Much of this site on a putative transposase from Streptomyces is greasy. Its helices present leucines and isoleucines, its strands add tryptophans, and polar groups from glutamine, aspartate and arginine lie among them. The chemical problem for a binder is to cover that uneven nonpolar surface without cutting the polar groups off from water and leaving them unpaired.

The target sequence: MRHIAAQQAGLLRGLLPAPVGQAPAHLASLFPTIVVESAARLPVPGITFWANHRWHIHVREDDSADERAFTVLHQLKHIIDHPIRRVTTAFSDADWDALAKHFACLALARELTAASA

The starting binder, a 121-residue nanobody: QVQLVESGGGMVQPGGSLRLSCAASGFFIIFYGMSWVRRAPGKGPEWVSVIYVIGDFTSYADSVEGRFTISRDNAKNTLYLQMNSLKPEDTALYYCARHELTPDPWDPGYWGQGTQVTVSS

Backbone model:
Amino acid sequence: MRHIAAQQAGLLRGLLPAPVGQAPAHLASLFPTIVVESAARLPVPGITFWANHRWHIHVREDDSADERAFTVLHQLKHIIDHPIRRVTTAFSDADWDALAKHFACLALARELTAASA
Amino acid sequence: QVQLVESGGGMVQPGGSLRLSCAASGFFIIFYGMSWVRRAPGKGPEWVSVIYVIGDFTSYADSVEGRFTISRDNAKNTLYLQMNSLKPEDTALYYCARHELTPDPWDPGYWGQGTQVTVSS
Repeated sequence: MRHIAAQQAGLLRGLLPAPVGQAPAHLASLFPTIVVESAARLPVPGITFWANHRWHIHVREDDSADERAFTVLHQLKHIIDHPIRRVTTAFSDADWDALAKHFACLALARELTAASA
Repeated sequence: QVQLVESGGGMVQPGGSLRLSCAASGFFIIFYGMSWVRRAPGKGPEWVSVIYVIGDFTSYADSVEGRFTISRDNAKNTLYLQMNSLKPEDTALYYCARHELTPDPWDPGYWGQGTQVTVSS
């Protein structure tokens, strides 16, 4: 699982301009069914839901650009993996979340590999 | 623009082998589930196999399991179907299909023109 997530992250790093915080516009060109929006007063960094034939990613508008970029990438990995999660019970929700965090960290490696928070 | 182009079909005798290819453009297959679907003469579409990118999960229709192998080459952006021990009932037009990133796991949004496989003695 992790080696494919690393390949996906590496490909995105090469396709998305730096800083990845501007990723929403470029993400739509790669994944046309995904809409990213900032949301006021969101109690969590991000939420993802399916409505009107689109995946919606809402990110907390008060978060920093780096935090919003991480949130978008974290939620993107859940969307990519959503179809396989429905056909297997081999992995827990915690395993899927850890994989999505790993993917997001790798996609931002120049900005997050030094982070100790 | 999303395109899927199948190739590698042809005529073979029973027991023979073929390898189908599906060249993808306009997207990267590493992000999507991919399937092979076939349409035999006078029949509706029949799912053959699916490959998901994570953990190399694959699944096959009972009628082809043990004989067919789905694979991909992410660097070449190409999907493959290795077909061994072919039978006359495998005669069909074979399509590759991309699964959309939607809640419906059987909702392929794009597929190609197909490549014909004919198995006869």

Numbering runs sequentially along each chain and follows no antibody scheme. Every structure and every effect on binding here was computed, and none was measured. Each step was made on the working design, meaning the best one so far, and compared with it.

The first step was F28Y: no predicted change in binding. In CDR1, the first of the nanobody's three binding loops, Phe28 lay against the target's Leu11 and Leu15. Tyrosine covered the same pair, so its hydroxyl seemed tolerated but of little use. The mutation was not kept.

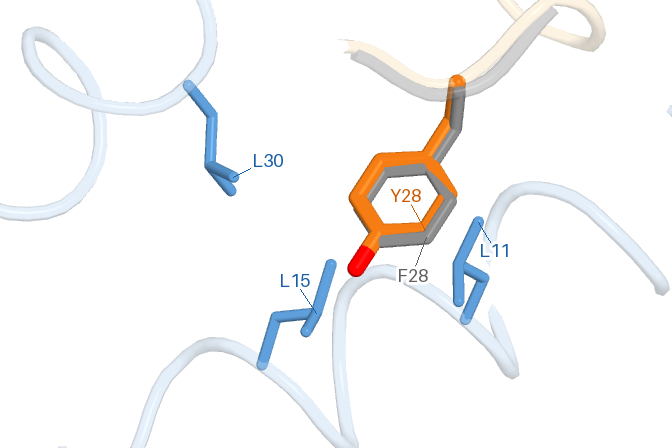
F28Y beside target Leu11, Leu15 and Leu30, with the old side chain in gray, the new one in orange and target residues in blue. These views use one predicted model apiece and draw its polar contacts as dashes; the text follows the consensus of the predictions, so the two can differ.

The I54L variant was expected to bind on par with the working design. Ile54, in CDR2, touched the target's Met1, Ile84 and Trp96. Leucine, equally greasy but branched differently, held those contacts and also reached target Ile4. The extra contact brought no evident benefit, and Ile54 stayed.

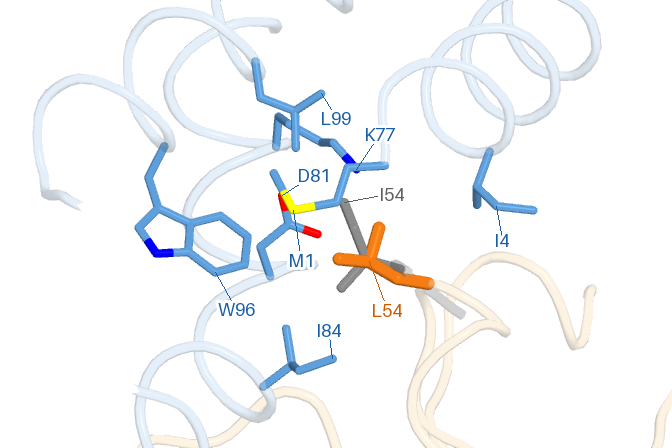
I54L among target Met1, Ile4, Ile84 and Trp96.

With F31Y, predicted engagement with the target faded sharply. The binder's Phe31, in CDR1, had nestled among the target's Gln8, Leu11, Phe31 and Ile80. The variant could not be placed reliably, so its contacts were unknown. One plausible cost was pushing a hydroxyl into mostly nonpolar surroundings.

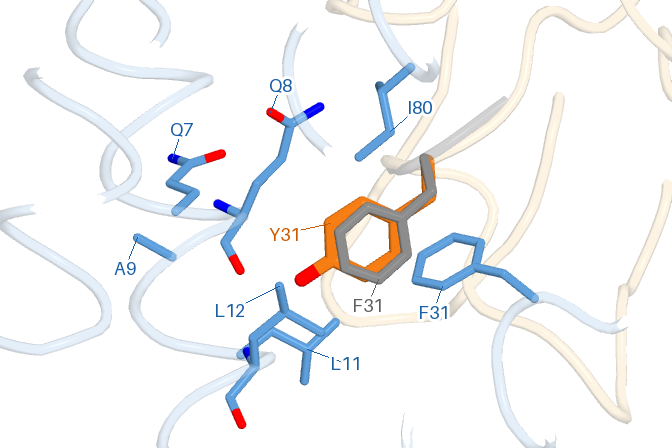
F31Y laid onto the earlier design's pose, near target Gln8, Leu11, Phe31 and Ile80.

Computationally, the binder carrying Y32R+G55E+F57Y bound less well than the working design. Beforehand, Tyr32 in CDR1 had grazed target Leu30 and Phe31. In CDR2, Gly55 had no lasting partner, while Phe57 rested on target Ile84, Thr88 and Phe91. Two new charges near a greasy surface may have been unwelcome, but without a trustworthy pose, and with three mutations at once, the cause stayed open.

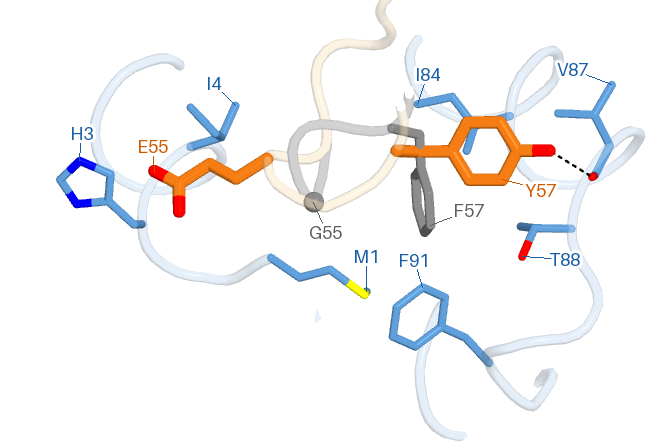
F57Y and G55E with target Met1, Ile4, Ile84, Thr88 and Phe91.

Next came Y52W: a better predicted binder. Tyr52, in CDR2, had leaned on the target's Ile84 and Val87. Tryptophan kept both and extended to Pro83, suggesting that its broader ring covered more of this nonpolar stretch of helix. Trp52 entered the working design.

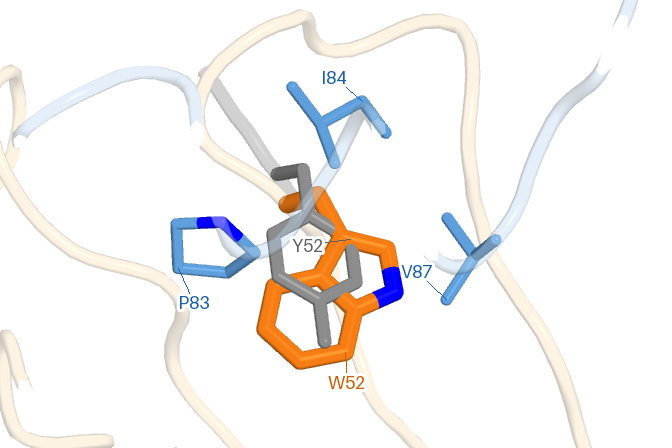
Y52W against target Pro83, Ile84 and Val87.

The V53T variant was expected to bind about as well as the working design. Val53, in CDR2, sat against target Ile84. Threonine, similar in shape but bearing a hydroxyl, only brushed target Ile4, Gln8, Ile80, Asp81 and Ile84. The binder's Phe31 also lost a contact with target Leu12. These shifts apparently mattered little, and valine remained.

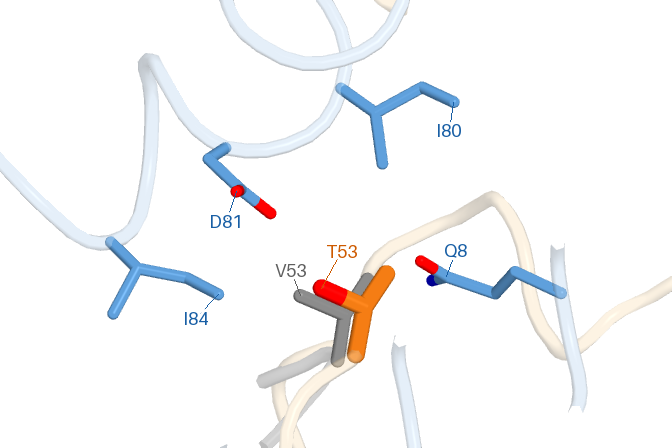
V53T near target Gln8, Ile80, Asp81 and Ile84.

With V53T+G55P+L101M, modelled engagement intensified. Thr53 again made only glancing contacts. Pro55 met target Ile4, where glycine had offered nothing steady, and may also have stiffened CDR2. In CDR3, Leu101 had touched target Phe31 and made a backbone hydrogen bond to target Trp55; the longer, more flexible methionine preserved both and added Ile79 and Ile80. Wider nonpolar coverage could explain the gain, though no single mutation could claim it. All three were carried forward.

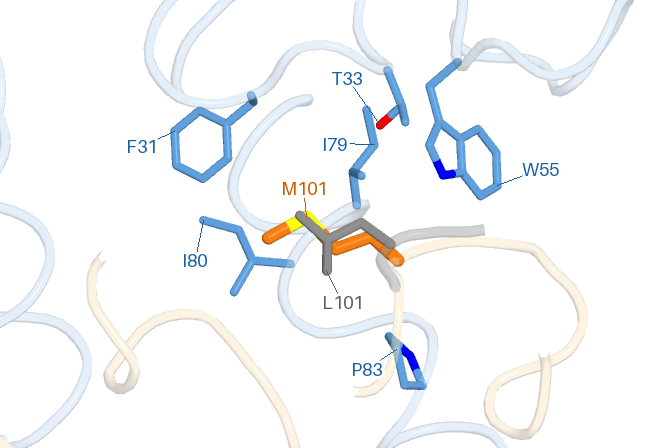
L101M with target Phe31, Trp55, Ile79 and Ile80.

Computationally, the binder carrying E100I bound far less well than the working design. Glu100, in CDR3, had merely skimmed target Pro83, and isoleucine found no consistent partner. The contacts did not explain so large a loss. Perhaps the glutamate helped hold the loop in shape.

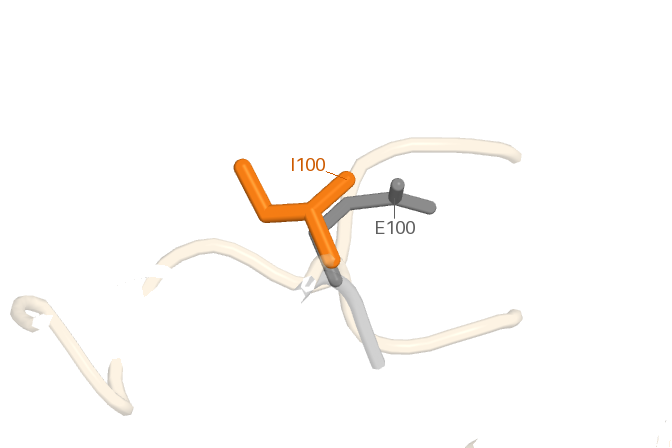
E100I, with no target residue close enough to be drawn.

Then came the reversal W52Y: a worse predicted binder. Tyrosine still met target Ile84 and Val87 but gave up Pro83, and the binder's Phe31 lost touch with target Leu12. Having now been tested in both directions, position 52 appeared to benefit from the larger ring, and tryptophan stayed.

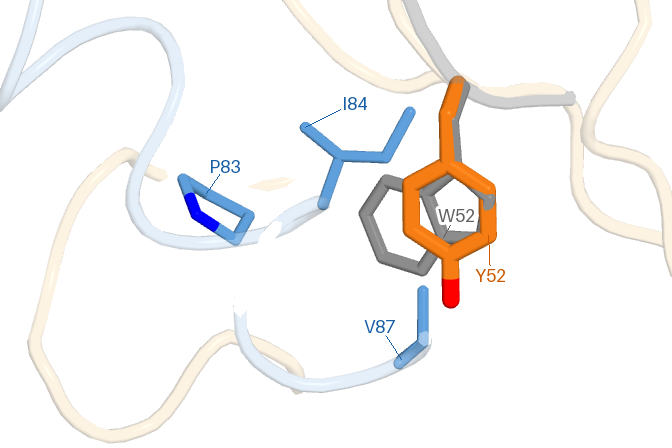
W52Y beside target Pro83, Ile84 and Val87.

The F57Y variant was expected to match the working design in binding. Tyrosine stayed on target Ile84 and Thr88, gaining a hydrogen bond to Thr88 while losing the contact with Phe91. That looked like an even trade, and it was not adopted. It also hinted that F57Y alone had not caused the loss with Y32R+G55E+F57Y, although the binder had changed since then.

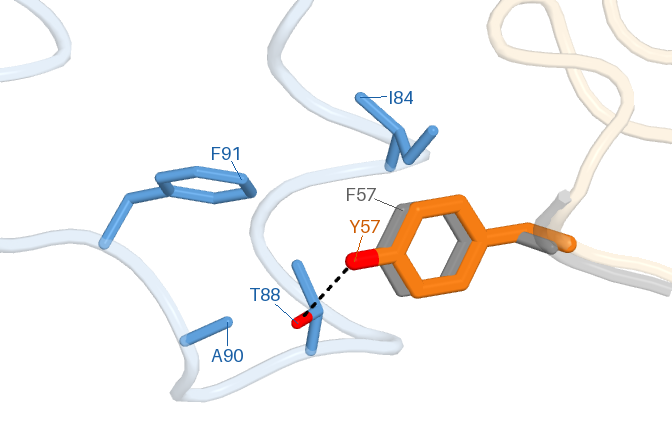
F57Y with target Ile84, Thr88 and Phe91.

When F31Y was tried on this newer background, predicted engagement faded. This time there was a pose to inspect. The ring lay against target Gln8, Leu11, Phe31 and Ile80, and the tyrosine hydrogen-bonded to the backbone of Gln8 and Leu12, though it no longer packed against Leu12. The binder's Ile30 also picked up target Ile4. The new bonds may not have repaid the cost of stripping water from the hydroxyl, and phenylalanine was retained.

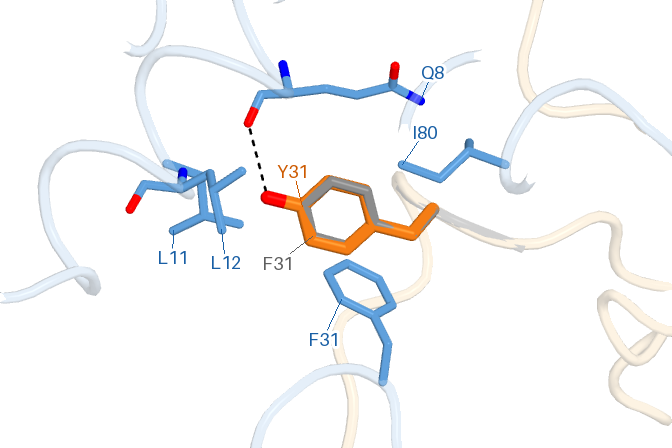
F31Y among target Gln8, Leu11, Leu12, Phe31 and Ile80.

Computationally, the binder carrying F57N bound much more poorly than the working design. Where phenylalanine had spanned target Ile84, Thr88 and Phe91, asparagine reached only Ile84. A short polar amide was probably a poor substitute for the broad face that either aromatic ring had supplied.

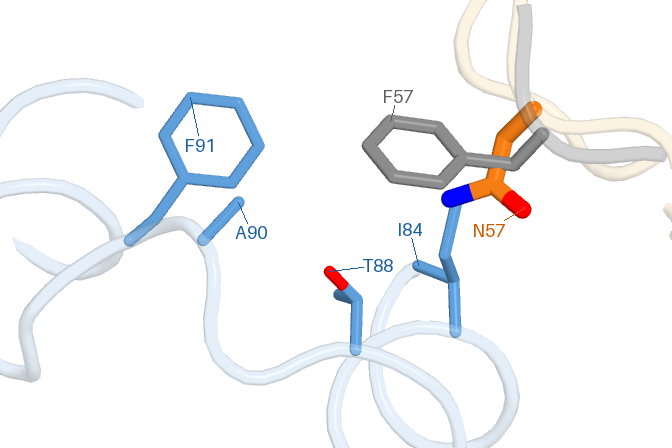
F57N near target Ile84, Thr88 and Phe91.

The next step was M101L: no predicted change in binding. Leucine kept target Phe31 and Ile79 and the backbone hydrogen bond to Trp55, dropping only Ile80. Methionine stayed, but either nonpolar chain seemed adequate. The earlier three-mutation gain therefore probably owed more to Pro55, alone or together with Thr53.

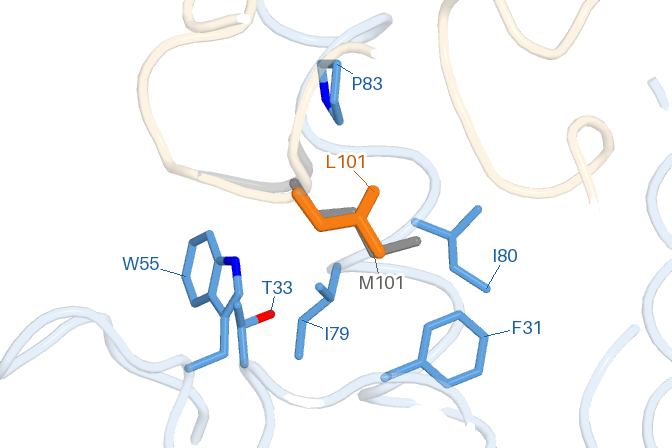
M101L with target Phe31, Trp55, Ile79 and Ile80.

With F31I+T102F+P103I, modelled engagement fell away steeply, and no dependable pose emerged. The binder's Phe31 had sat among target Gln8, Leu11, Leu12, Phe31 and Ile80. In CDR3, Thr102 and Pro103 had both lain on target Trp50, with the proline also touching Trp55 and making a backbone hydrogen bond to Arg86. Losing the aromatic ring, adding bulk or loosening the loop could each have hurt.

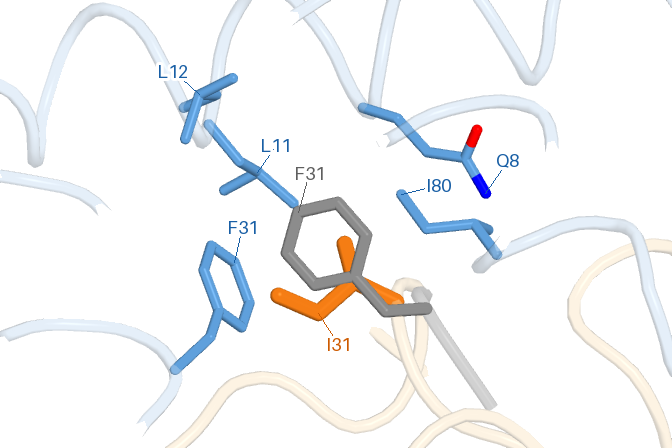
F31I among target Gln8, Leu11, Leu12, Phe31 and Ile80.

The F57K variant was expected to bind more weakly than the working design. Lysine abandoned target Ile84 and Phe91 and scarcely reached Thr88, while the binder's Trp52 also lost its hold on Ile84. As with asparagine, a polar side chain without a ring seemed ill suited to this patch.

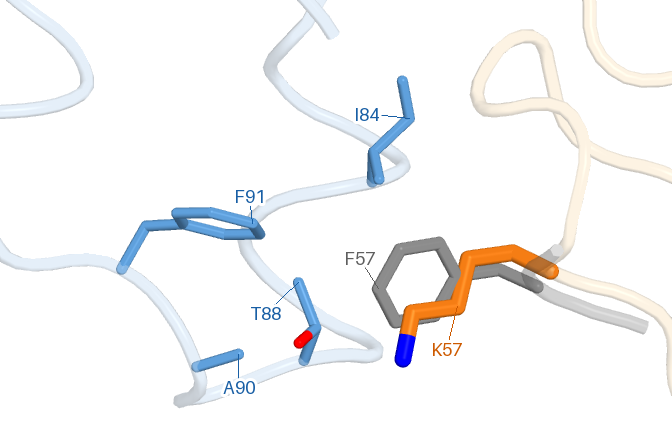
F57K near target Ile84, Thr88 and Phe91.

Computationally, the binder carrying F28Y+T102S+P108I bound more favorably than the working design. Tyr28 covered target Leu11 and Leu15 as phenylalanine had, and Ser102 touched target Trp50 as threonine had. Position 108, in CDR3, had no persistent target contact before or after. The contacts thus left the gain unexplained. F28Y had been neutral in the starting design, so a subtle adjustment of CDR3 was possible but unproven. All three mutations were kept.

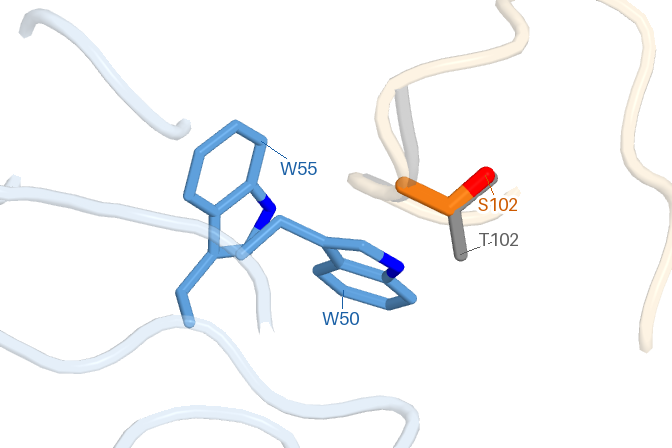
T102S beside target Trp50 and Trp55.

Then came I30H+F31L+W52M: a far worse predicted binder. Ile30, in CDR1, had rested on target Gln7 and Gln8, with a backbone hydrogen bond to Gln8. The binder's Phe31 had met target Gln8, Leu11, Phe31 and Ile80, and Trp52 had covered target Pro83, Ile84 and Val87. The variant's placement was too uncertain to read. Removing two aromatic rings while making position 30 more polar may have disturbed both loops at once.

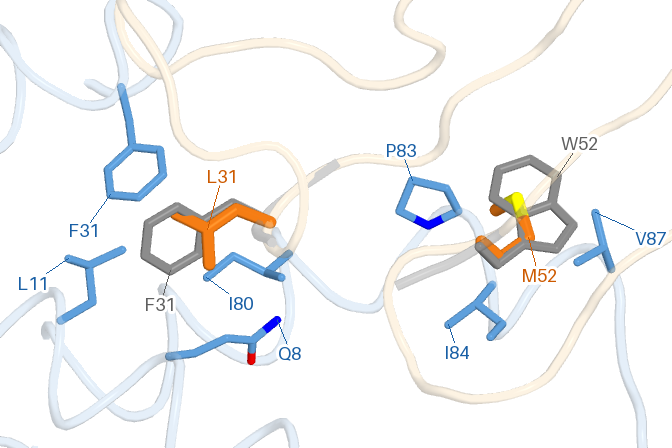
F31L and W52M laid onto the earlier design's pose, with target Leu11, Phe31, Ile80, Pro83, Ile84 and Val87.

The I30P variant was expected to show weaker binding than the working design. Proline preserved the backbone hydrogen bond to target Gln8 but traded packing against Gln7 and Gln8 for Leu11. Meanwhile, the binder's Thr53 gained a contact with target Ile80 and a hydrogen bond to Asp81. These additions apparently did not offset the lost packing or the constraint that proline placed on CDR1, so Ile30 stayed.

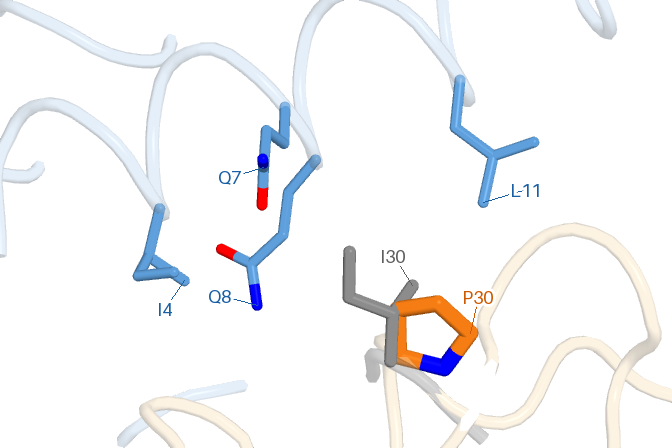
I30P near target Ile4, Gln7, Gln8 and Leu11.

The best design overall carried F28Y+Y52W+V53T+G55P+L101M+T102S+P108I. It was predicted to bind far better than the starting nanobody, with a confidently modelled interface.

Its sequence: QVQLVESGGGMVQPGGSLRLSCAASGFYIIFYGMSWVRRAPGKGPEWVSVIWTIPDFTSYADSVEGRFTISRDNAKNTLYLQMNSLKPEDTALYYCARHEMSPDPWDIGYWGQGTQVTVSS

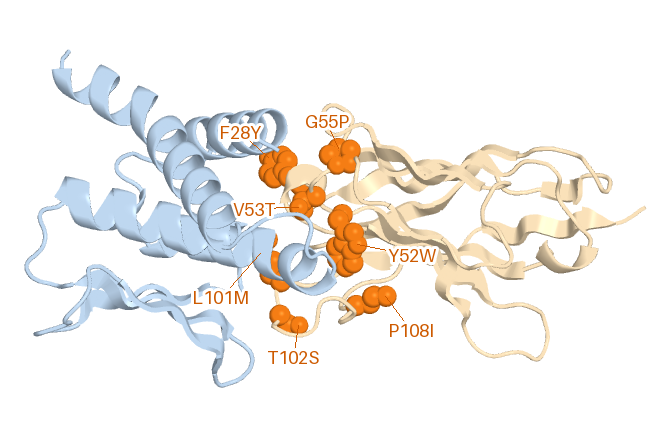
The whole final complex, with the target in pale blue, the binder in pale orange and the side chains that differ from the start as orange spheres.

For this target, the predictions favored broad nonpolar coverage built around three aromatic binder residues. Position 31 did best with phenylalanine beside target Leu11, Phe31 and Ile80. Position 52 preferred tryptophan across target Pro83, Ile84 and Val87, and position 57 took phenylalanine or tyrosine over target Ile84 and Thr88.

Around them, the models preferred isoleucine to proline at binder position 30 and accepted phenylalanine or tyrosine at 28, isoleucine or leucine at 54, and leucine or methionine at 101. Backbone hydrogen bonds tied positions 30 and 101 to target Gln8 and Trp55. The best design also set Pro55 on target Ile4, Ser102 and Pro103 on target Trp50, and Pro105 and Trp106 on target Val87, though none of these was tested alone.

The predictions argued against a hydroxyl on the ring at binder position 31, even one that formed hydrogen bonds, against a smaller ring at 52, and against a short polar or charged side chain at 57. They also favored keeping the binder's Glu100, whose replacement by isoleucine was very costly although it hardly met the target.